Designing a minibinder against 4-hydroxy-4-methyl-2-oxoglutarate aldolase

The starting design is an 81-residue minibinder that rests its first and third helices on a patch of loops and strands in 4-hydroxy-4-methyl-2-oxoglutarate aldolase from Alphaproteobacteria. All structures and outcomes here are computed predictions, and none has been measured in the laboratory.

The target's sequence is: MQATTADLYDAHPQAVEVCDLQFRSFGRRMRFFGQCATLRTYENHLPILQALKANGTGRLLVVDGGGSLRVGLVGDRIAGIAVENNWAGIVIFGAIRDSTAVNQLDIGIKALGATARRGWKDTTEALEGPVEFGSVQFQPGSWIYADEDSVIVSPVELSLETPLVDETGATVA

The starting binder's sequence is: QINFSKTEKKILKYFYKIYEMARKKEKIDEKKFRKYLKKLKKYYKKITKSRKYWAVALNYLARKLKKRGYDELAKEVEDVI

The predicted pose of the binder on its target:
Amino acid sequence: MQATTADLYDAHPQAVEVCDLQFRSFGRRMRFFGQCATLRTYENHLPILQALKANGTGRLLVVDGGGSLRVGLVGDRIAGIAVENNWAGIVIFGAIRDSTAVNQLDIGIKALGATARRGWKDTTEALEGPVEFGSVQFQPGSWIYADEDSVIVSPVELSLETPLVDETGATVA
Amino acid sequence: QINFSKTEKKILKYFYKIYEMARKKEKIDEKKFRKYLKKLKKYYKKITKSRKYWAVALNYLARKLKKRGYDELAKEVEDVI
């Protein structure tokens, strides 16, 4: 069973950054983690589709959608492609669509909400590289842990079995 | 990479010390930061298989430093890689 974000925070207070946004959970996985890929797009779903066609094993996608709730950036088609390519999940600073169908899929999705409108742009324009929202930095390769409570970020992989620091910042052996 | 080697535990020890300095709002004691970074670099040079893993962590730290206006320290962190 995956460690909770609260337990990881308590075990690694020196490493854990807590994203301060209130997410809704979609998809069948309430808990998911992995190293992230990142992108930025604004009300345009096409770059997300393109990114999720890659092999997602051990990974999740972090999407800076600018916080827009006007457009569902991910629906059941795109989420299905993510499942086919073994993505653990998607964290979206923005909205999804088709949540009833998405909720039947074996994937974890954190988003700000859901809306009916789909994106309509004729470009795959997007920026890859570090993104920032919810007062935390997401960098490609960073470790993301998500559960019912939170999305947390760490520059290093976390484990409850080998805590690396105590509450004072000293390394535990 | 969940099971860190002895060398990697040393890297993590010093990484946590400098990372905590970088994430706090307080002014960074640059002399102490450089002392810990020098120790981290010593152990980083001894690893081979996990260099990509630690490069990701170090780049994350460097970006936090740049955001706080510590461009010189950020460059020094990047130079470890």

On the binder's first helix, Leu12, Phe15, Tyr16 and Tyr19 together cover the target's Ala15, Pro155, Val156 and Leu164, while Arg23 reaches the target loop from Pro13 to Glu17. On the third helix, Tyr53 lies against the target's Trp143 and Val156, Tyr60 and Arg63 meet its Gln137, and Lys64 and Lys67 form salt bridges with its Glu17 and Glu132, respectively. Every edit below is to the binder.

What happens when Y16F and V56N are made together? Predicted binding is about the same as at the start. Phe16 keeps the tyrosine's packing on the target's Gln14, Ala15 and Val156 but loses Leu164. On the third helix, Asn56 trades contact with the target's Gly141 for hydrogen bonds to Gln139 and the Pro140 backbone. Gains and losses may offset each other, and the starting design stays.

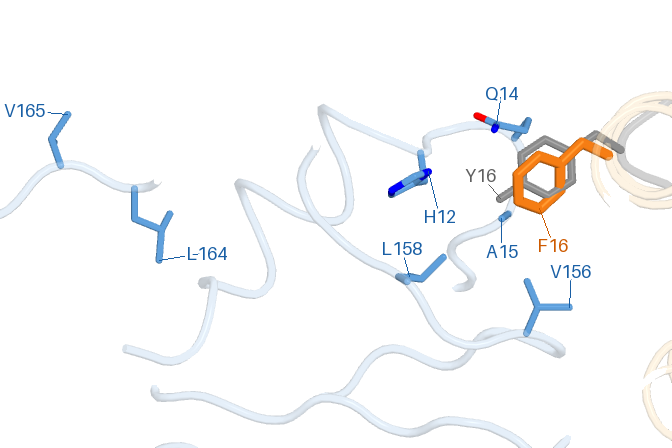
Y16F is shown near the target's Gln14, Ala15, Val156 and Leu164, with the old side chain gray, the new one orange and target residues blue. Here and below, any dashes link polar atoms that lie close in one sampled model; the description keeps to bonds found in a majority of the models.

How does the design fare with Y60K? Predicted binding is far weaker. Tyr60 spreads across the target's Gln137, Gln139, Ser142, Val153 and Pro155, whereas the lysine variant cannot be placed reliably. A flexible, charged side chain probably makes a poor substitute in this closely packed spot.

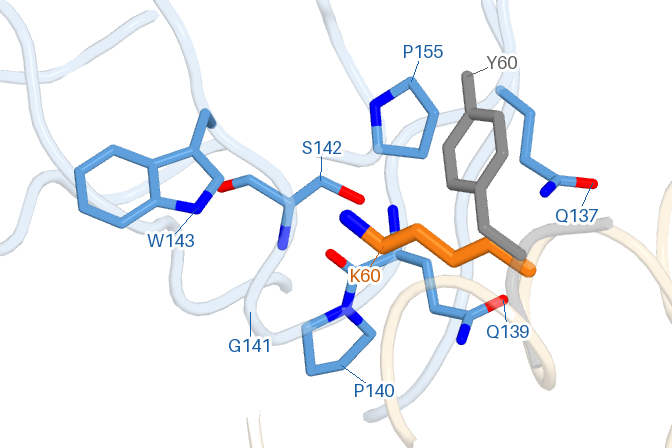
Y60K is laid onto the earlier design's pose, beside the target's Gln137, Gln139, Ser142 and Pro155.

What about Y53I with K67H, both on the third helix? The pair is predicted to destabilize the complex. Tyr53 packs against the target's Trp143 and Val156 and hydrogen-bonds to the Glu157 backbone, while the binder's Lys67 pairs with the target's Glu132. The variant's position is uncertain. Isoleucine lacks a hydroxyl and histidine is mostly uncharged, so either edit could be responsible.

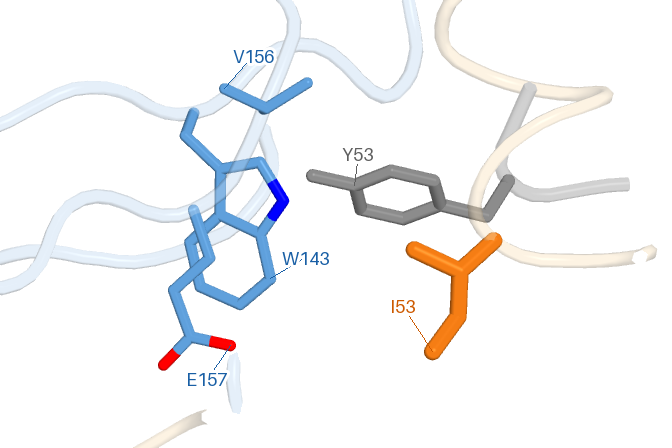
Y53I is shown with the target's Trp143, Val156 and Glu157.

What does R63Y do? It is predicted to stabilize the complex. Arg63, on the third helix, lies against the target's Pro130 and Gln137 and hydrogen-bonds to the latter. Tyr63 keeps the packing without the bond, which suggests that a flat ring suits the proline surface better than a long, charged chain. This variant becomes the best design so far.

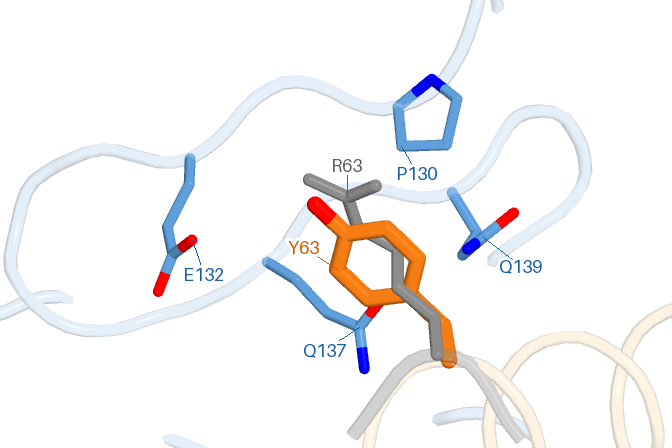
R63Y appears alongside the target's Pro130, Glu132, Gln137 and Gln139.

How do Y16R and Y19R affect the first helix? Together they make predicted binding much weaker. Tyr16 covers the target's Ala15 and Val156, and Tyr19 touches its Pro155 and hydrogen-bonds to its Glu17. With arginines, no dependable arrangement emerges. Charge is probably unwelcome over this largely nonpolar patch, though the trial cannot apportion the loss between the edits.

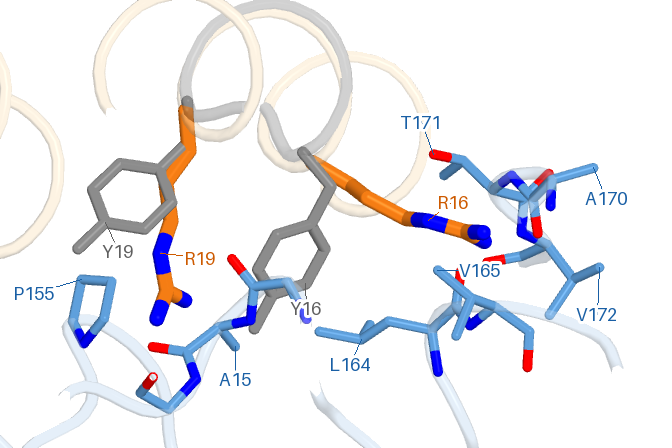
Y16R and Y19R are laid onto the earlier design's pose, near the target's Gln14, Ala15, Pro155 and Leu164.

What follows from reversing a charge with E20K? Predicted binding hardly changes. Glu20, on the first helix, only grazes the target's Gln14, and Lys20 finds no lasting partner. The position seems too peripheral for its charge to matter much, and the edit is not kept.

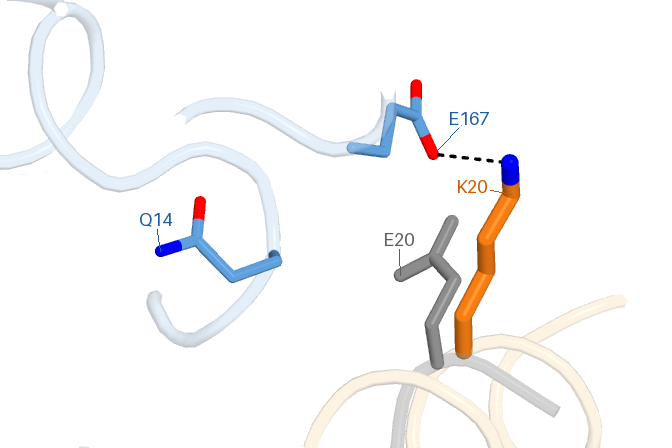
E20K is shown with the target's Gln14 and Glu167.

What if R23Y is combined with Y53Q? The complex is predicted to be greatly destabilized. Arg23 hydrogen-bonds to the target's backbone at Pro13, Gln14 and Val16 and forms a salt bridge with Glu17, while Tyr53 rests on the target's Trp143, Val156 and Glu157. The variant has no trustworthy placement, and since it alters two separate parts of the interface, neither edit can take the blame alone.

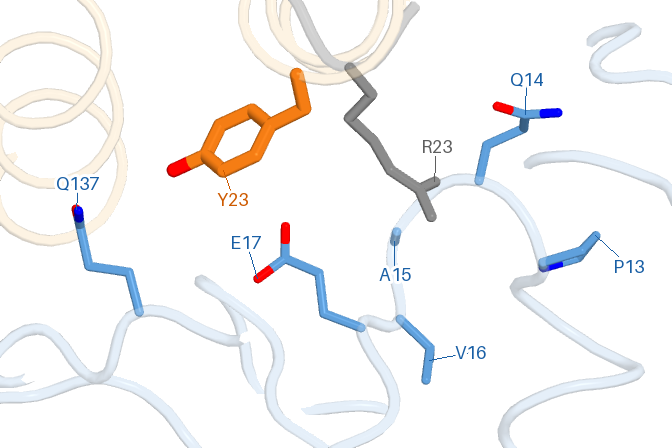
R23Y is shown beside the target's loop from Pro13 to Glu17.

How does the interface respond to F15N? Predicted binding becomes far weaker. Phe15 lays its ring on the target's Pro155 and Val156, and with asparagine it is unclear where the binder sits. A small polar amide presumably cannot replace that hydrophobic cover.

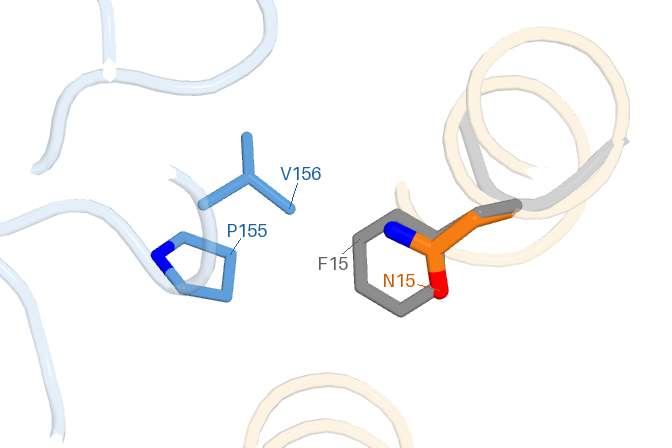
F15N is laid onto the earlier design's pose, next to the target's Pro155 and Val156.

What comes of removing a hydroxyl with Y19F? Predicted binding is stronger. Tyr19 hydrogen-bonds to the target's Glu17 and touches Pro155; Phe19 gives up the bond and packs against the target's Ala15, Glu17 and Pro155. Elsewhere, the binder's Tyr16 and Tyr60 gain hydrogen bonds to the target's His12 and Glu17, respectively. The plain ring may settle more comfortably while its neighbors take over the polar work. Y19F joins R63Y in the best design so far.

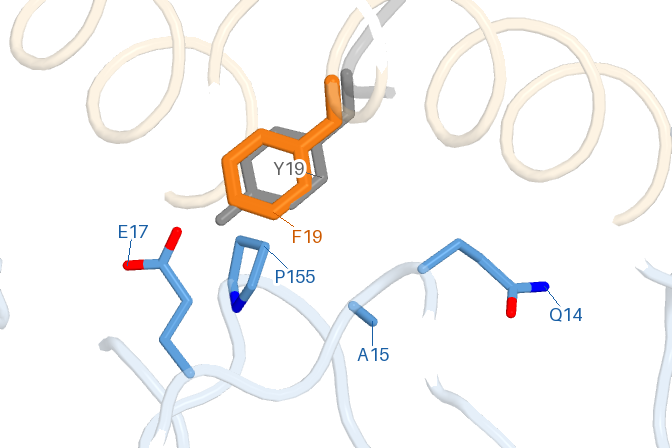
Y19F appears among the target's Gln14, Ala15, Glu17 and Pro155.

What is the effect of R23Q with Y60N? These edits are predicted to destabilize the complex. Gln23 retains arginine's hydrogen bond to the target's Gln14 backbone but loses those to Pro13 and Val16. Asn60 bonds to the target's Gln139 and Ser142 but lacks the tyrosine's contacts with Glu17, Gln137 and Val153. Both side chains are shorter, and lost reach at either could explain the result.

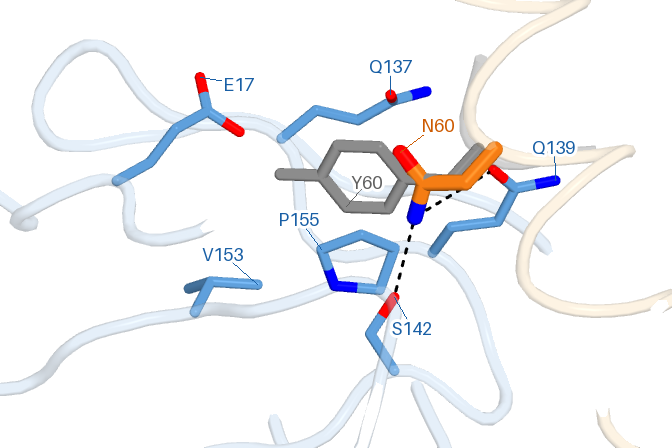
Y60N is shown with the target's Glu17, Gln137, Gln139, Ser142 and Pro155.

How does R23F fare on its own? Predicted binding is much weaker. Arg23 holds the backbone of the target's Pro13, Gln14 and Val16, whereas the phenylalanine variant takes up no clear position. The ring cannot donate hydrogen bonds to backbone carbonyls, which is a likely reason for the loss.

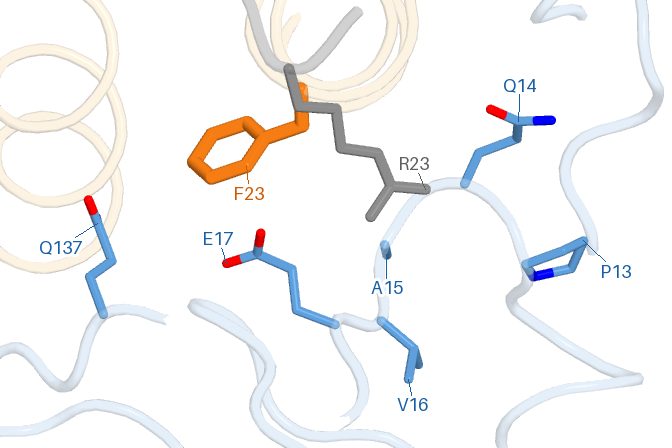
R23F appears next to the target's Pro13, Gln14, Val16 and Glu17.

And what about a polar side chain there, with R23N? This edit is predicted to weaken binding. In place of arginine's bonds to the loop backbone, Asn23 merely brushes the target's Gln14 and Glu17. Asparagine can donate hydrogen bonds, but it seems too short to deliver them here.

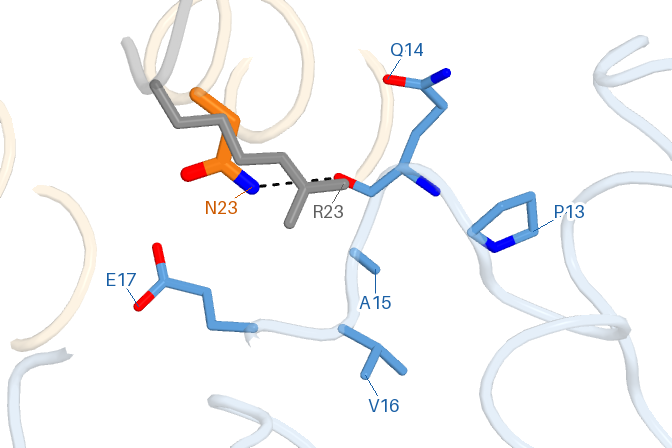
R23N is shown against the target's residues Pro13 through Glu17.

What happens to the third helix with Y53A and Y60I? The combination is predicted to stabilize the complex. Ala53 gives up the tyrosine's contacts with the target's Trp143, Val156 and Glu157. Ile60 keeps the packing on the target's Gln139, Ser142 and Pro155, loses Glu17, Gln137 and Val153, and bonds through its own backbone to Gln139. These mostly reduced contacts do not explain the gain, and neither edit is tested alone. Both are carried into the best design so far.

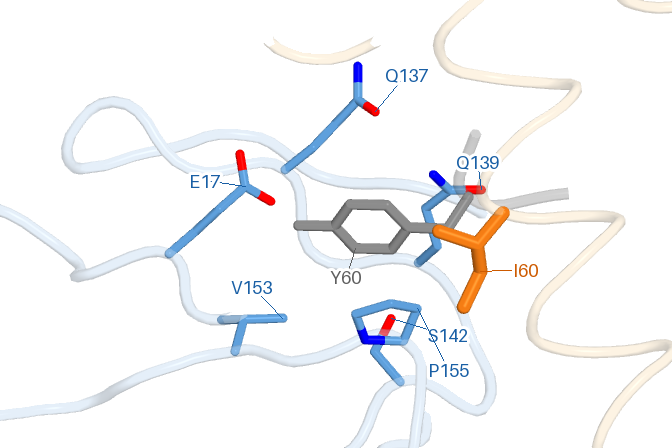
Y60I is shown amid the target's Gln137, Gln139, Ser142, Val153 and Pro155.

How does R23K compare? Predicted binding stays about level. Lys23 reproduces arginine's hydrogen bonds to the target's Pro13, Gln14 and Val16 backbone, though not its packing on Gln14 and Glu17. A long, positively charged donor therefore appears to be what this loop needs. With no clear gain, Arg23 remains.

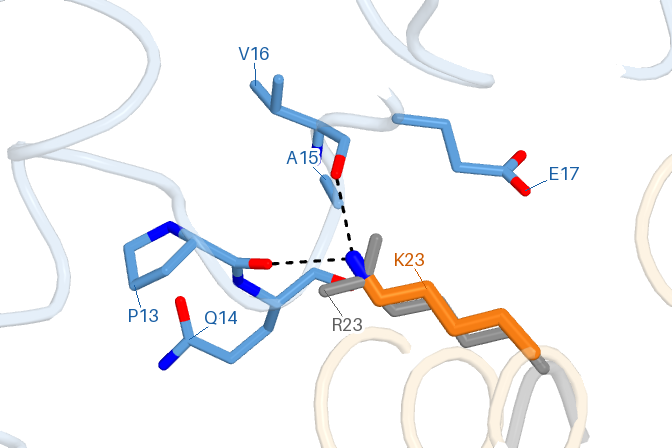
R23K is drawn with the target's Pro13, Gln14, Val16 and Glu17.

What do F4Y and A53Y do together? They make predicted binding stronger. Phe4, in the binder's opening loop, only skims the target's Glu157 and Thr162, whereas Tyr4 hydrogen-bonds to the Glu157 backbone. Where Ala53 has no steady partner, the restored Tyr53 bonds to that same backbone and touches the target's Val156. The binder's Lys13 also gains contact with the target's Ala173, although its own Trp54 and Ala57 lose some packing. The added hydrogen bonds plausibly help, and both edits enter the best design so far.

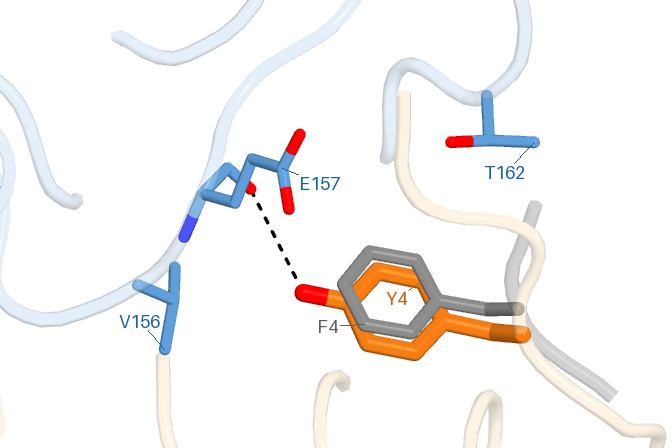
F4Y is shown near the target's Val156, Glu157 and Thr162.

What does a larger ring bring, with F15W? It is predicted to destabilize the complex severely. Trp15 touches the target's Pro155 and Val156 just as phenylalanine does, but its neighbors shift: the binder's Leu12 and Tyr16 lose the target's Val156 and Lys13 loses Ala173, while the binder's Trp54 and Ala57 regain their packing. The extra bulk may disturb the seating of the first helix, though these mixed changes hardly account for so large a loss.

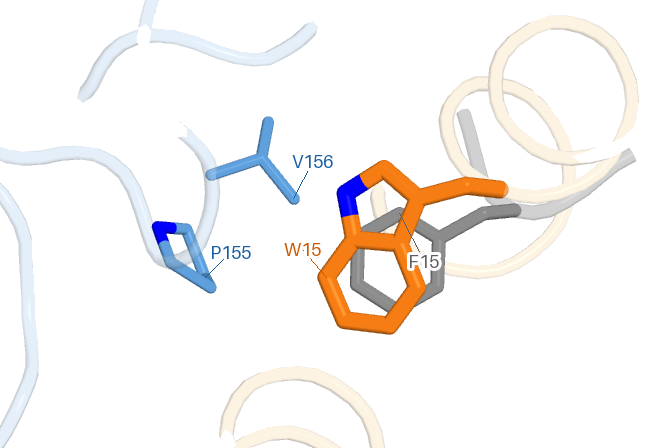
F15W appears beside the target's Pro155 and Val156.

How does I60Y with Y63F turn out? Predicted binding is weaker. Compared with isoleucine, Tyr60 adds contacts with the target's Glu17, Gln137 and Val153. Phe63 stays on the target's Pro130 and Gln137 but loses Gln139, and the binder's Tyr4 and Tyr16 lose their hydrogen bonds to the target. Either edit could be at fault, and the trial shows that richer contacts at one position need not improve the whole interface.

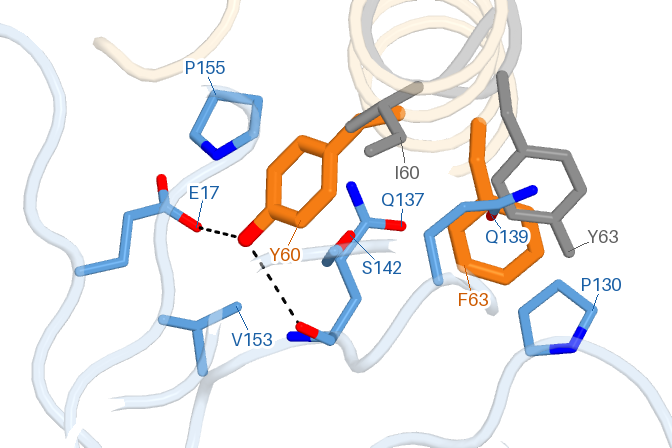
I60Y and Y63F are shown with the target's Glu17, Pro130, Gln137, Gln139 and Pro155.

What does I2H do in the opening loop? The predicted stability of the complex is essentially unchanged. His2 lies against the target's Glu157 as isoleucine does, and adds a hydrogen bond to it through the binder's backbone. Such a bond may be worth little so near the end of the chain, and the edit is not kept.

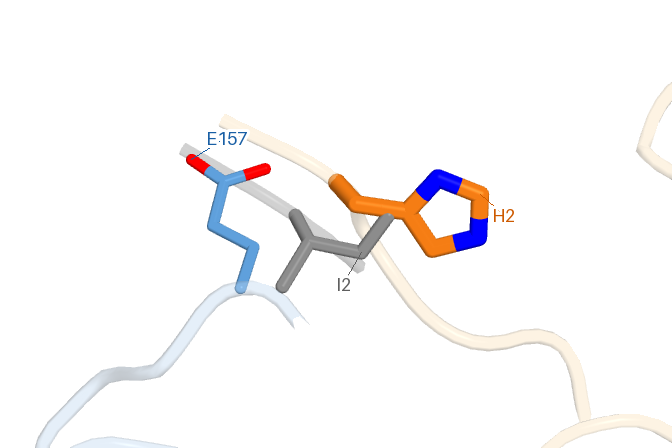
I2H is shown next to the target's Glu157.

The best design overall carries F4Y, Y19F, Y60I and R63Y, with position 53 back at its original tyrosine. Its predicted binding is far stronger than that of the start, and its interface is modelled with confidence.

Its sequence is: QINYSKTEKKILKYFYKIFEMARKKEKIDEKKFRKYLKKLKKYYKKITKSRKYWAVALNILAYKLKKRGYDELAKEVEDVI

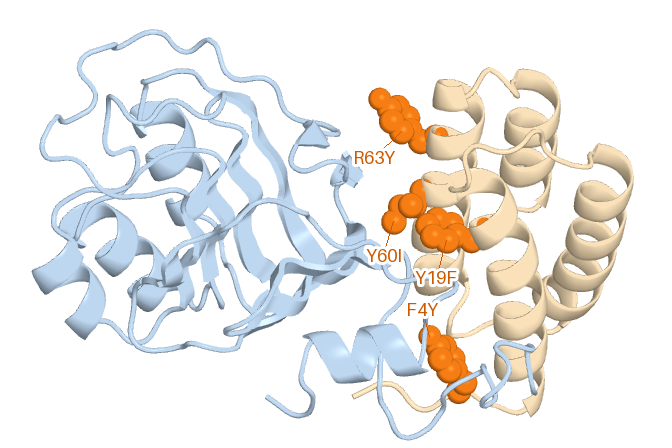
The whole final complex is shown with the target pale blue, the binder pale orange and the side chains that differ from the start as orange spheres.

The predictions favor a binder whose first helix covers the target's Ala15, Pro155, Val156 and Leu164 with uncharged, mostly aromatic side chains. Binder position 15 prefers phenylalanine to both asparagine and tryptophan, and position 19 prefers it to tyrosine. Position 16 holds a tyrosine, with phenylalanine tolerated in a paired edit. Position 23 needs a long, positive donor, arginine or lysine, to reach the backbone of the target's Pro13, Gln14 and Val16.

On the third helix, the favored combination has isoleucine at 60 against the target's Gln139, Ser142 and Pro155, and tyrosine at 63 over its Pro130. Tyrosines at binder positions 4 and 53 are favored as a pair, bonding to the target's Glu157 backbone, and lysines at 64 and 67 retain their salt bridges. Positions 2 and 20 seem more forgiving. The predictions argue against lysine at 60, arginines at 16 and 19 together, a small polar or oversized residue at 15, and a short or aromatic one at 23.